Side-chain replacements in a nanobody against a MarR family regulator

The target was a DNA-binding MarR family transcriptional regulator from Actinomycetes: MSKESLTNSFLQTLYPLSAHLSARRTLSPGKLGVLRHLEGHGNSTTTELAAILHVSTQGISLAVRELERLGFVARIPDPEDRRRIRIELTDAGREGLAEELAAGHGWMDRALKDRLTEQERRDLEAIVPLLRKLGSESPRG

The starting nanobody, numbered sequentially along its chain, was: QVQLQESGGGLVQAGGSLRLSCAASGNPDYLRFMGWYRQAPGKEREFVAAIPIGGKTHYADSVKGRFTISRDNAKNTVYLQMNSLKPEDTAVYYCASGPGKYWGQGTQVTVSS

Backbone model:
């Protein structure tokens, strides 16, 4: 068998794991992206959300409308220009985001317990700082 | 898999009260965030109330002070106590879980003036 590069081996194992986590989510990536941005950076216009998430303004408008129906966001007037509307994360939206992330935690905890030995779990734990370095935020962050 | 069954809807005079129930079963990972939504004729479904497993309740402004959401984790049941009902509360009320993923069949609430 040929020796695989670290990059190829890592990605080929990471993608299936990521797919398992994604299958546990109940909100679309677009909706999750909006909620995470609002939680981390505060209220935003749909134009700002579209730019940051690399999605069309039409796509963001649809996601925001759906989140509003779920009670997770609200429209508020822009304090600098009351003709503009900003999107604000509600308290219910903050809790919905937290519960969505926690559902993926439940699956992972069971998978670690059922599929790994105790030593293998410790080995994985030692790798977490390396994964954090790979995924570090951009300077504009 | 989650299954949700609403009950307790009906016809009531304005100013009256109803208590809705939602019996839930299935994968507990998806029963952590539960809520009530409603859809009036010709309108889109809208948020009414939510209760995460930690118990902090959330309400739409239109129902604050009149509606109370609660849960009984031993029975896997979520309740909506609706007081001081108004004709504009007329709608099909839906129980939901897994932030918008699982929905019940709905129960009709009709408030006559």
């Amino acid at each position: 068998m040929s020796k695989e590069s670290l990059t190829n081996s890592f990605l080929q194992t990471l993608y299936p794991l990521s797919a398992h986590l994604s299958a546990r989510r109940t909100l679309s990536p677009g909706k999750l992206g909006v909620l995470r941005h609002l939680e981390g950076h505060g209220n935003s216009t749909t134009t700002e959300l579209a730019a940051i998430l690399h999605v069309s303004t039409q796509g963001i408008s649809l996601a925001v409308r759906e989140l509003e129906r779920l009670g997770f966001v609200a429209r508020i007037p822009d304090p600098e220009d009351r003709r503009r509307i900003r999107i604000e994360l509600t308290d219910a939206g903050r809790e919905g985001l937290a519960e969505e992330l926690a559902a993926g935690h439940g699956w992972m905890d069971r998978a670690l317990k059922d599929r790994l030995t105790e030593q293998e779990r410790r080995d994985l734990e030692a790798i977490v700082p390396l994964l954090r370095k790979l995924g570090s935020e951009s300077p504009r962050g | 898999q989650v299954q949700l069954q609403e009950s307790g809807g009906g016809l009531v005079q304005a100013g009256g009260s109803l208590r809705l129930s939602c019996a839930a079963s299935g994968n507990p990972d998806y029963l952590r965030f539960m809520g009530w939504y409603r859809q009036a004729p010709g309108k889109e479904r809208e948020f009414v109330a939510a209760i995460p497993i930690g118990g902090k309740t959330h309400y739409a402004d239109s129902v604050k002070g009149r509606f109370t959401i609660s849960r009984d984790n031993a029975k896997n049941t979520v309740y909506l106590q609706m007081n001081s009902l108004k004709p504009e509360d007329t709608a099909v009320y839906y129980c939901a879980s897994g932030p918008g993923k699982y929905w019940g069949q709905g129960t009709q609430v009709t408030v006559s003036s």

All structures here were modeled, and every effect on binding is a prediction drawn from them, not a measurement.

Once P99L was made in the nanobody's CDR3, the predicted interaction with the target was strengthened. Proline had rested against target L27 and F72; leucine kept both and reached on to G96 and E100. Filling more of this partly hydrophobic patch probably outweighed the loss of a hydrogen bond from binder Y30 to the backbone of target R24. This design became the running best.

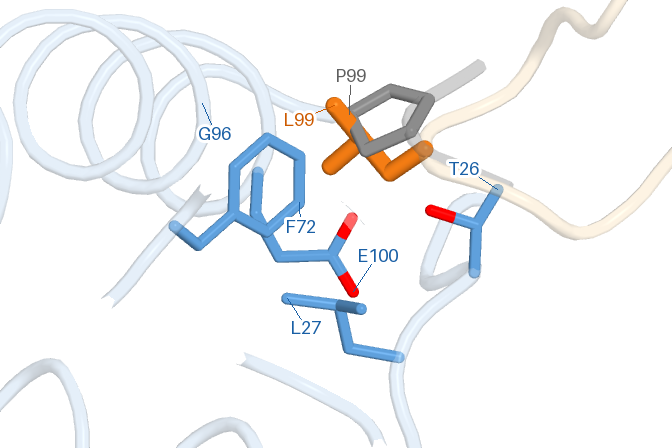
P99L, with the old side chain in gray, the new one in orange, and target T26, L27, F72, G96 and E100 in blue. Here and below, any dashes link polar atoms that lie close in one sampled model; some don't hold up in repeat predictions, and the text doesn't count them.

The effect of Y30L, in CDR1, on predicted binding was about neutral. In the running best, the tyrosine lay against target T26 and hydrogen-bonded to the backbone of A23, whereas leucine only grazed T26. Those tyrosine contacts were apparently worth little, but with nothing gained, Y30 stayed.

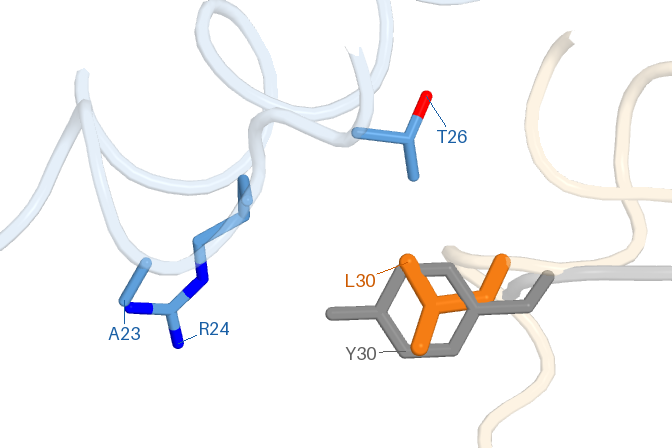
Y30L beside target A23, R24 and T26.

After F33W, also in CDR1, the computed affinity for the target was lower. Phenylalanine had spanned target F72, E95, G96 and E99, and tryptophan held on to F72 alone. The larger ring probably could not settle against the target helix in the same way, and F33 was kept.

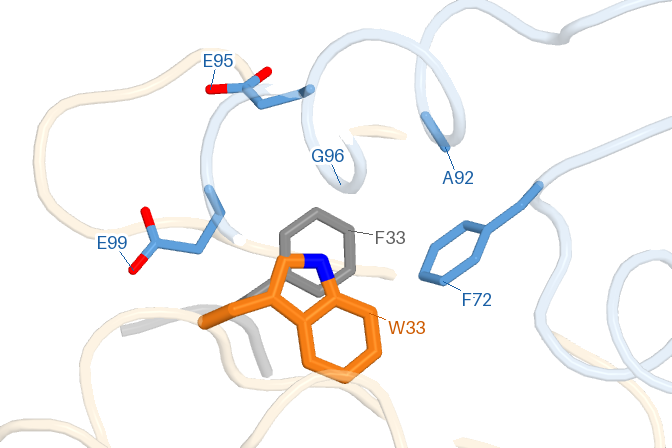
F33W with target F72, A92, E95, G96 and E99.

Once L99Y was made in CDR3, the modeled interaction was severely undermined. Leucine had fitted among target L27, F72, G96 and E100, but the tyrosine variant could not be placed on the target with confidence. There were thus no new contacts to interpret, though a long, rigid ring may simply be too much for that space.

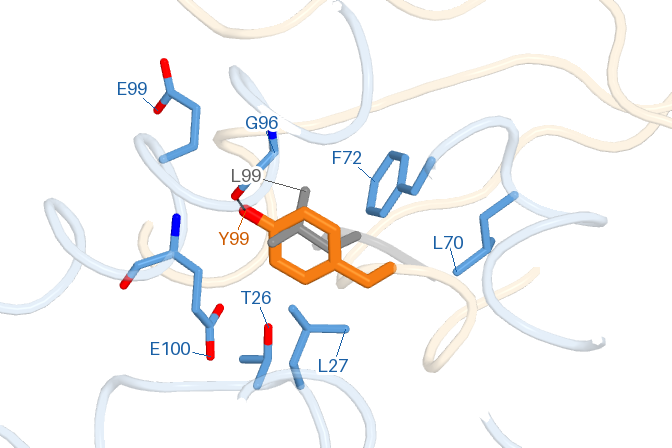
L99Y among target residues including L27, F72, G96 and E100.

The effect of G98V, one position earlier in CDR3, on predicted binding was strongly detrimental. The glycine backbone had hydrogen-bonded to target T26. Valine gave up that bond and met target F72 instead, while binder Y30 lost its bond to target A23. A branched side chain here probably forced the loop to sit differently.

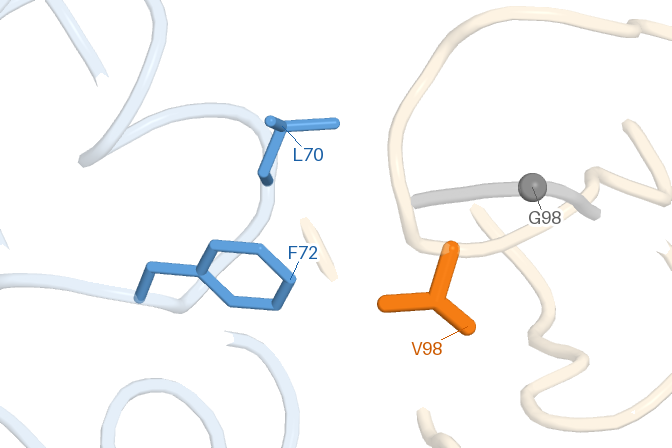
G98V near target L70 and F72, with the old binder laid onto the new pose.

After L99M, the expected affinity was essentially the same. Methionine touched the same four target residues as leucine, L27, F72, G96 and E100, and binder P52 picked up a contact with target E99. The site seemed to accept either medium-sized, pliable hydrophobic side chain. Leucine remained in the running best.

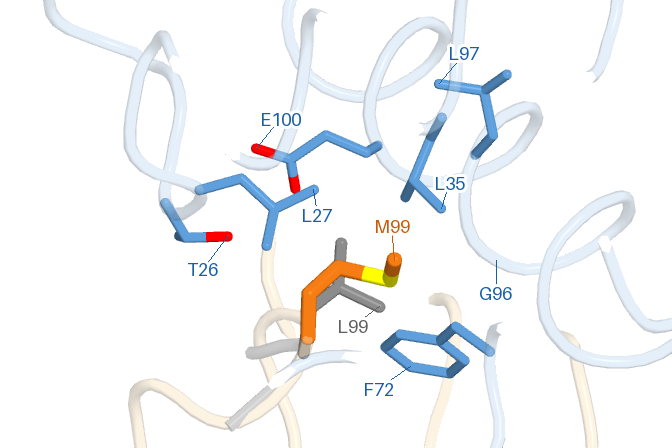
L99M with target residues including L27, L35, F72, G96 and E100.

Once G98N was made, the predicted interaction was weakened. Asparagine lay against target T26 and offered it a hydrogen bond in place of the one from glycine's backbone, and binder L99 also reached T26. However, binder Y30 lost its contacts with target A23 and T26, and framework W103 came away from target L70. As with valine, making room for a side chain seemed to disturb the surrounding fit.

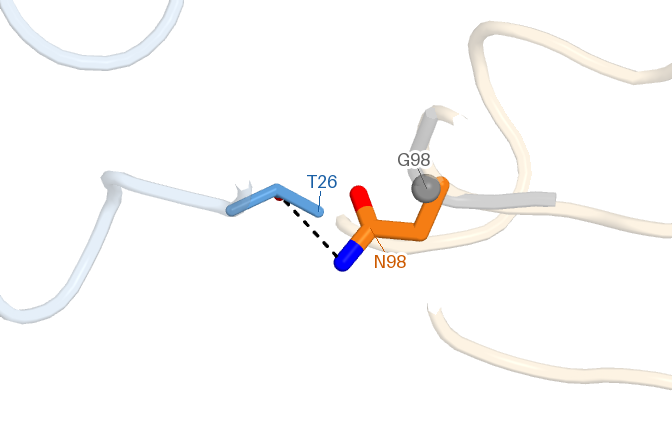
G98N next to target T26.

The effect of R32Y, in CDR1, on computed binding was highly unfavorable. Arginine had lain along target E99 and formed a salt bridge with it, while tyrosine hardly reached that glutamate. Losing the charge pair was the likely cause, and a new contact between binder D29 and target R24 did not make up for it.

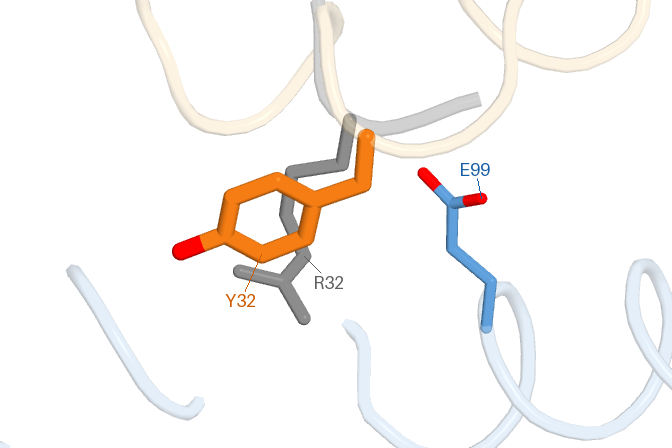
R32Y next to target E99.

After G100L in CDR3, the predicted affinity was far lower. Glycine had only brushed target L70, and the leucine variant gave no reliable bound arrangement. The contacts did not explain so large a loss; the loop may need glycine's backbone freedom, or may lack room for a side chain.

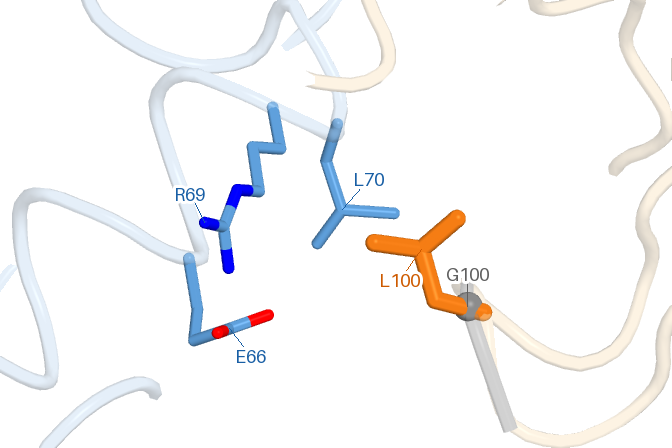
G100L near target E66, R69 and L70.

Once F33I was made in CDR1, the modeled interaction was badly undermined. The ring's packing against target F72, E95, G96 and E99 gave way to a contact with A92 and a backbone hydrogen bond to E99. Binder Y30 also lost its bond to target A23, and binder W103 its contact with target L70. Hydrophobicity alone seemed insufficient, perhaps because branched isoleucine cannot present a flat face.

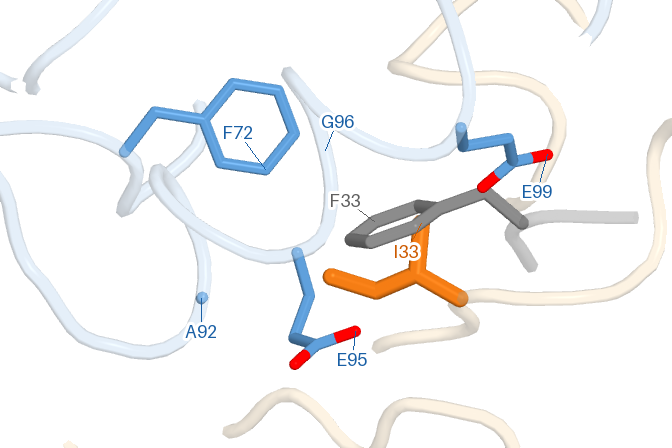
F33I with target F72, A92, E95, G96 and E99.

The effect of P52R, in CDR2, on predicted binding was roughly neutral. Proline had simply leaned on target E95. Arginine formed salt bridges with both E95 and E99 and packed against the latter, and binder K56 also paired with target E95. The added contacts brought no clear benefit, possibly because exposed charge pairs must repay the cost of shedding water and ordering long side chains. The running best was unchanged.

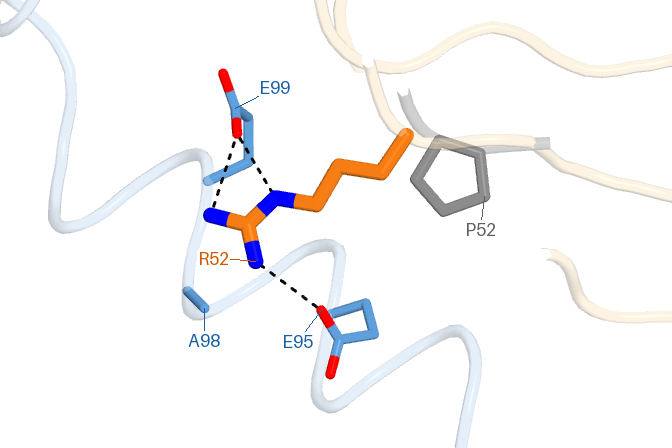
P52R beside target E95, A98 and E99.

After L99D in CDR3, the computed affinity fell steeply. Where leucine had nestled against target L27, F72, G96 and E100, aspartate yielded no trustworthy model of the complex. A carboxylate would plausibly be unwelcome there, both for being buried against nonpolar groups and for approaching target E100.

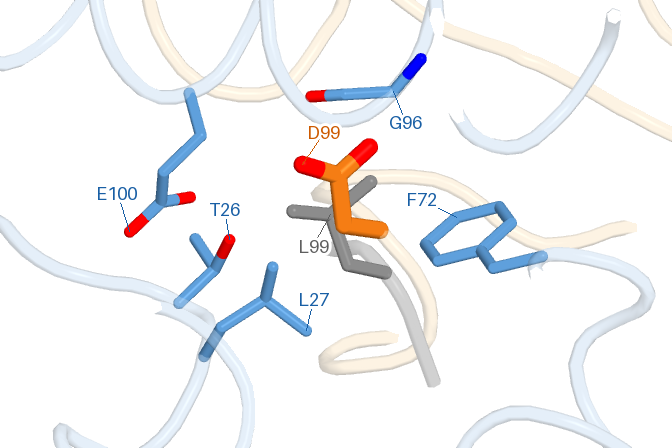
L99D with target T26, L27, F72, G96 and E100.

Once P52S was made in CDR2, the predicted interaction was strengthened. Serine kept proline's contact with target E95, added a hydrogen bond to it and touched E99. Nearby, binder R32 reached target A103 and binder F33 reached target A92, although Y30 lost its bond to the target's A23. Since arginine had engaged the same glutamates without benefit, serine's small size may have mattered by letting its neighbors sit closer. The replacement joined P99L in the running best.

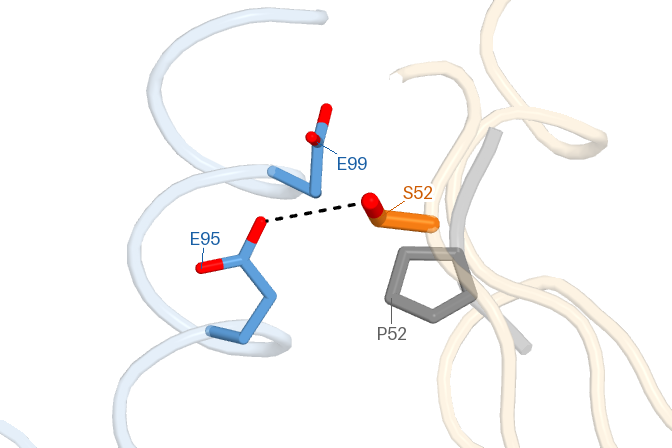
P52S beside target E95 and E99.

The effect of F33I on predicted binding, now with S52 present, was strongly detrimental. Phenylalanine had covered target F72, A92, E95, G96 and E99; isoleucine retained only E95 and E99, with a backbone hydrogen bond to the latter. The contacts of binder R32 with target A103 and binder S52 with target E99 also disappeared. This step suggested that the ring mattered just as much in the new background.

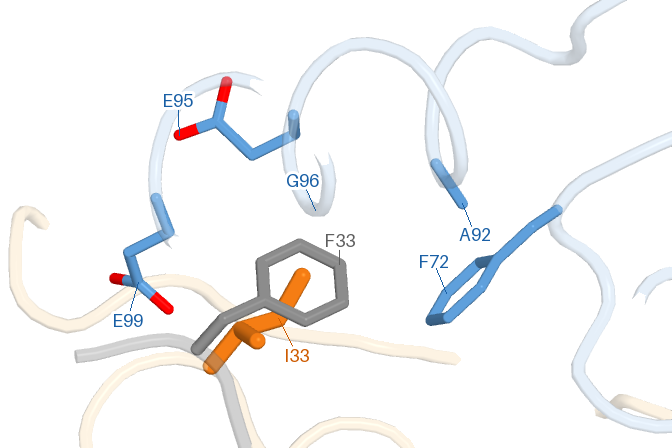
F33I among target F72, A92, E95, G96 and E99.

After H58F in CDR2, the expected affinity was about the same. Either ring lay against target D91, A92 and E95, so histidine's polar nitrogens seemed dispensable. Binder S52 lost its hydrogen bond to target E95 and its contact with E99 at no evident net cost, a reason not to credit serine's benefit to that bond alone. H58 was retained.

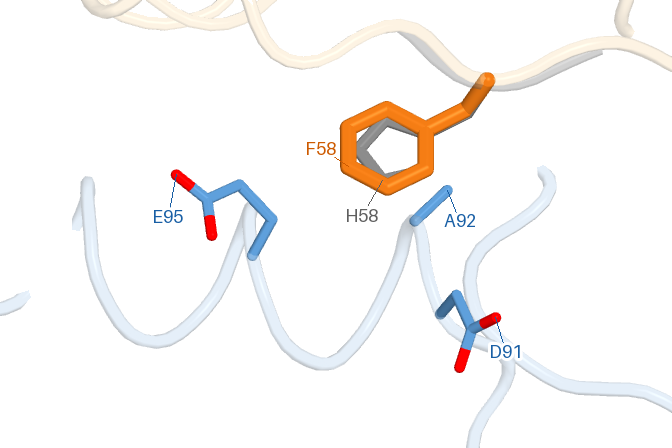
H58F beside target D91, A92 and E95.

Once F33S was made, the modeled interaction was greatly weakened. Serine hydrogen-bonded to target E99 through both backbone and side chain, but all the ring's packing was gone, including that on target F72. Binder R32 lost its salt bridge and its contact with target A103, and binder S52 its bond to target E95. The new polar contacts, even with binder Y30 bonded again to target A23, seemed a poor exchange for a broad nonpolar face.

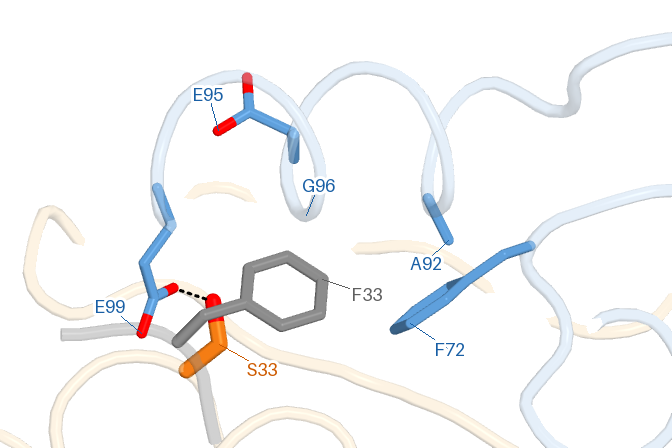
F33S with target F72, A92, E95, G96 and E99.

The effect of F33K on computed binding was severely detrimental. No dependable placement emerged to compare with phenylalanine's contacts. Lysine might appear to suit target E95 and E99, but this position also faced F72, A92 and G96, where a flexible, charged chain was probably no substitute for a ring.

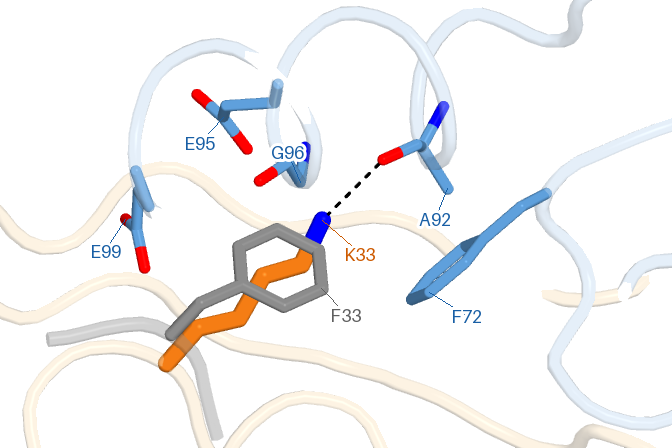
F33K with target F72, A92, E95, G96 and E99.

After R32Y was made in the S52 background, the predicted affinity was much lower. Arginine had packed against target E99 and A103 and formed its salt bridge with E99; tyrosine merely skimmed E99, G106 and R110. Binder Y30 regained its bond to target A23, but the step again pointed to the value of the charge pair.

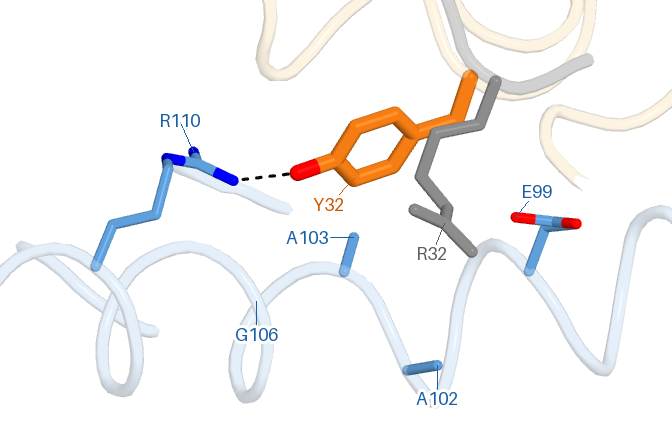
R32Y near target E99, A102, A103, G106 and R110.

The best design overall carried P99L and P52S. It was predicted to bind far better than the starting nanobody, with moderate confidence in the modeled interface. Its sequence was: QVQLQESGGGLVQAGGSLRLSCAASGNPDYLRFMGWYRQAPGKEREFVAAISIGGKTHYADSVKGRFTISRDNAKNTVYLQMNSLKPEDTAVYYCASGLGKYWGQGTQVTVSS

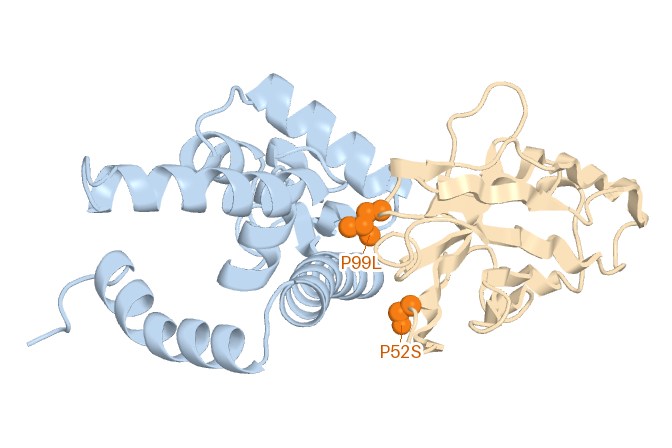
The whole final complex, with the target in pale blue, the binder in pale orange, and the side chains from P52S and P99L as orange spheres.

Taken together, the predictions favored a binder that covered target L27, F72 and the helix face from A92 to A103 with closely fitting side chains. On the nanobody, that meant phenylalanine at 33, leucine or methionine at 99, arginine at 32 to pair with target E99, and a small polar serine at 52. Glycine was preferred at binder positions 98 and 100. Framework Y37, E44, F47 and W103 met target R69 to G71, but were never varied. Binder positions 30 and 58 tolerated the replacements tried, and extra salt bridges from 52 brought no clear gain. The predictions argued against enlarging or removing the ring at 33, putting tyrosine or aspartate at 99, trading R32 for tyrosine, and adding side chains to the two glycines flanking L99.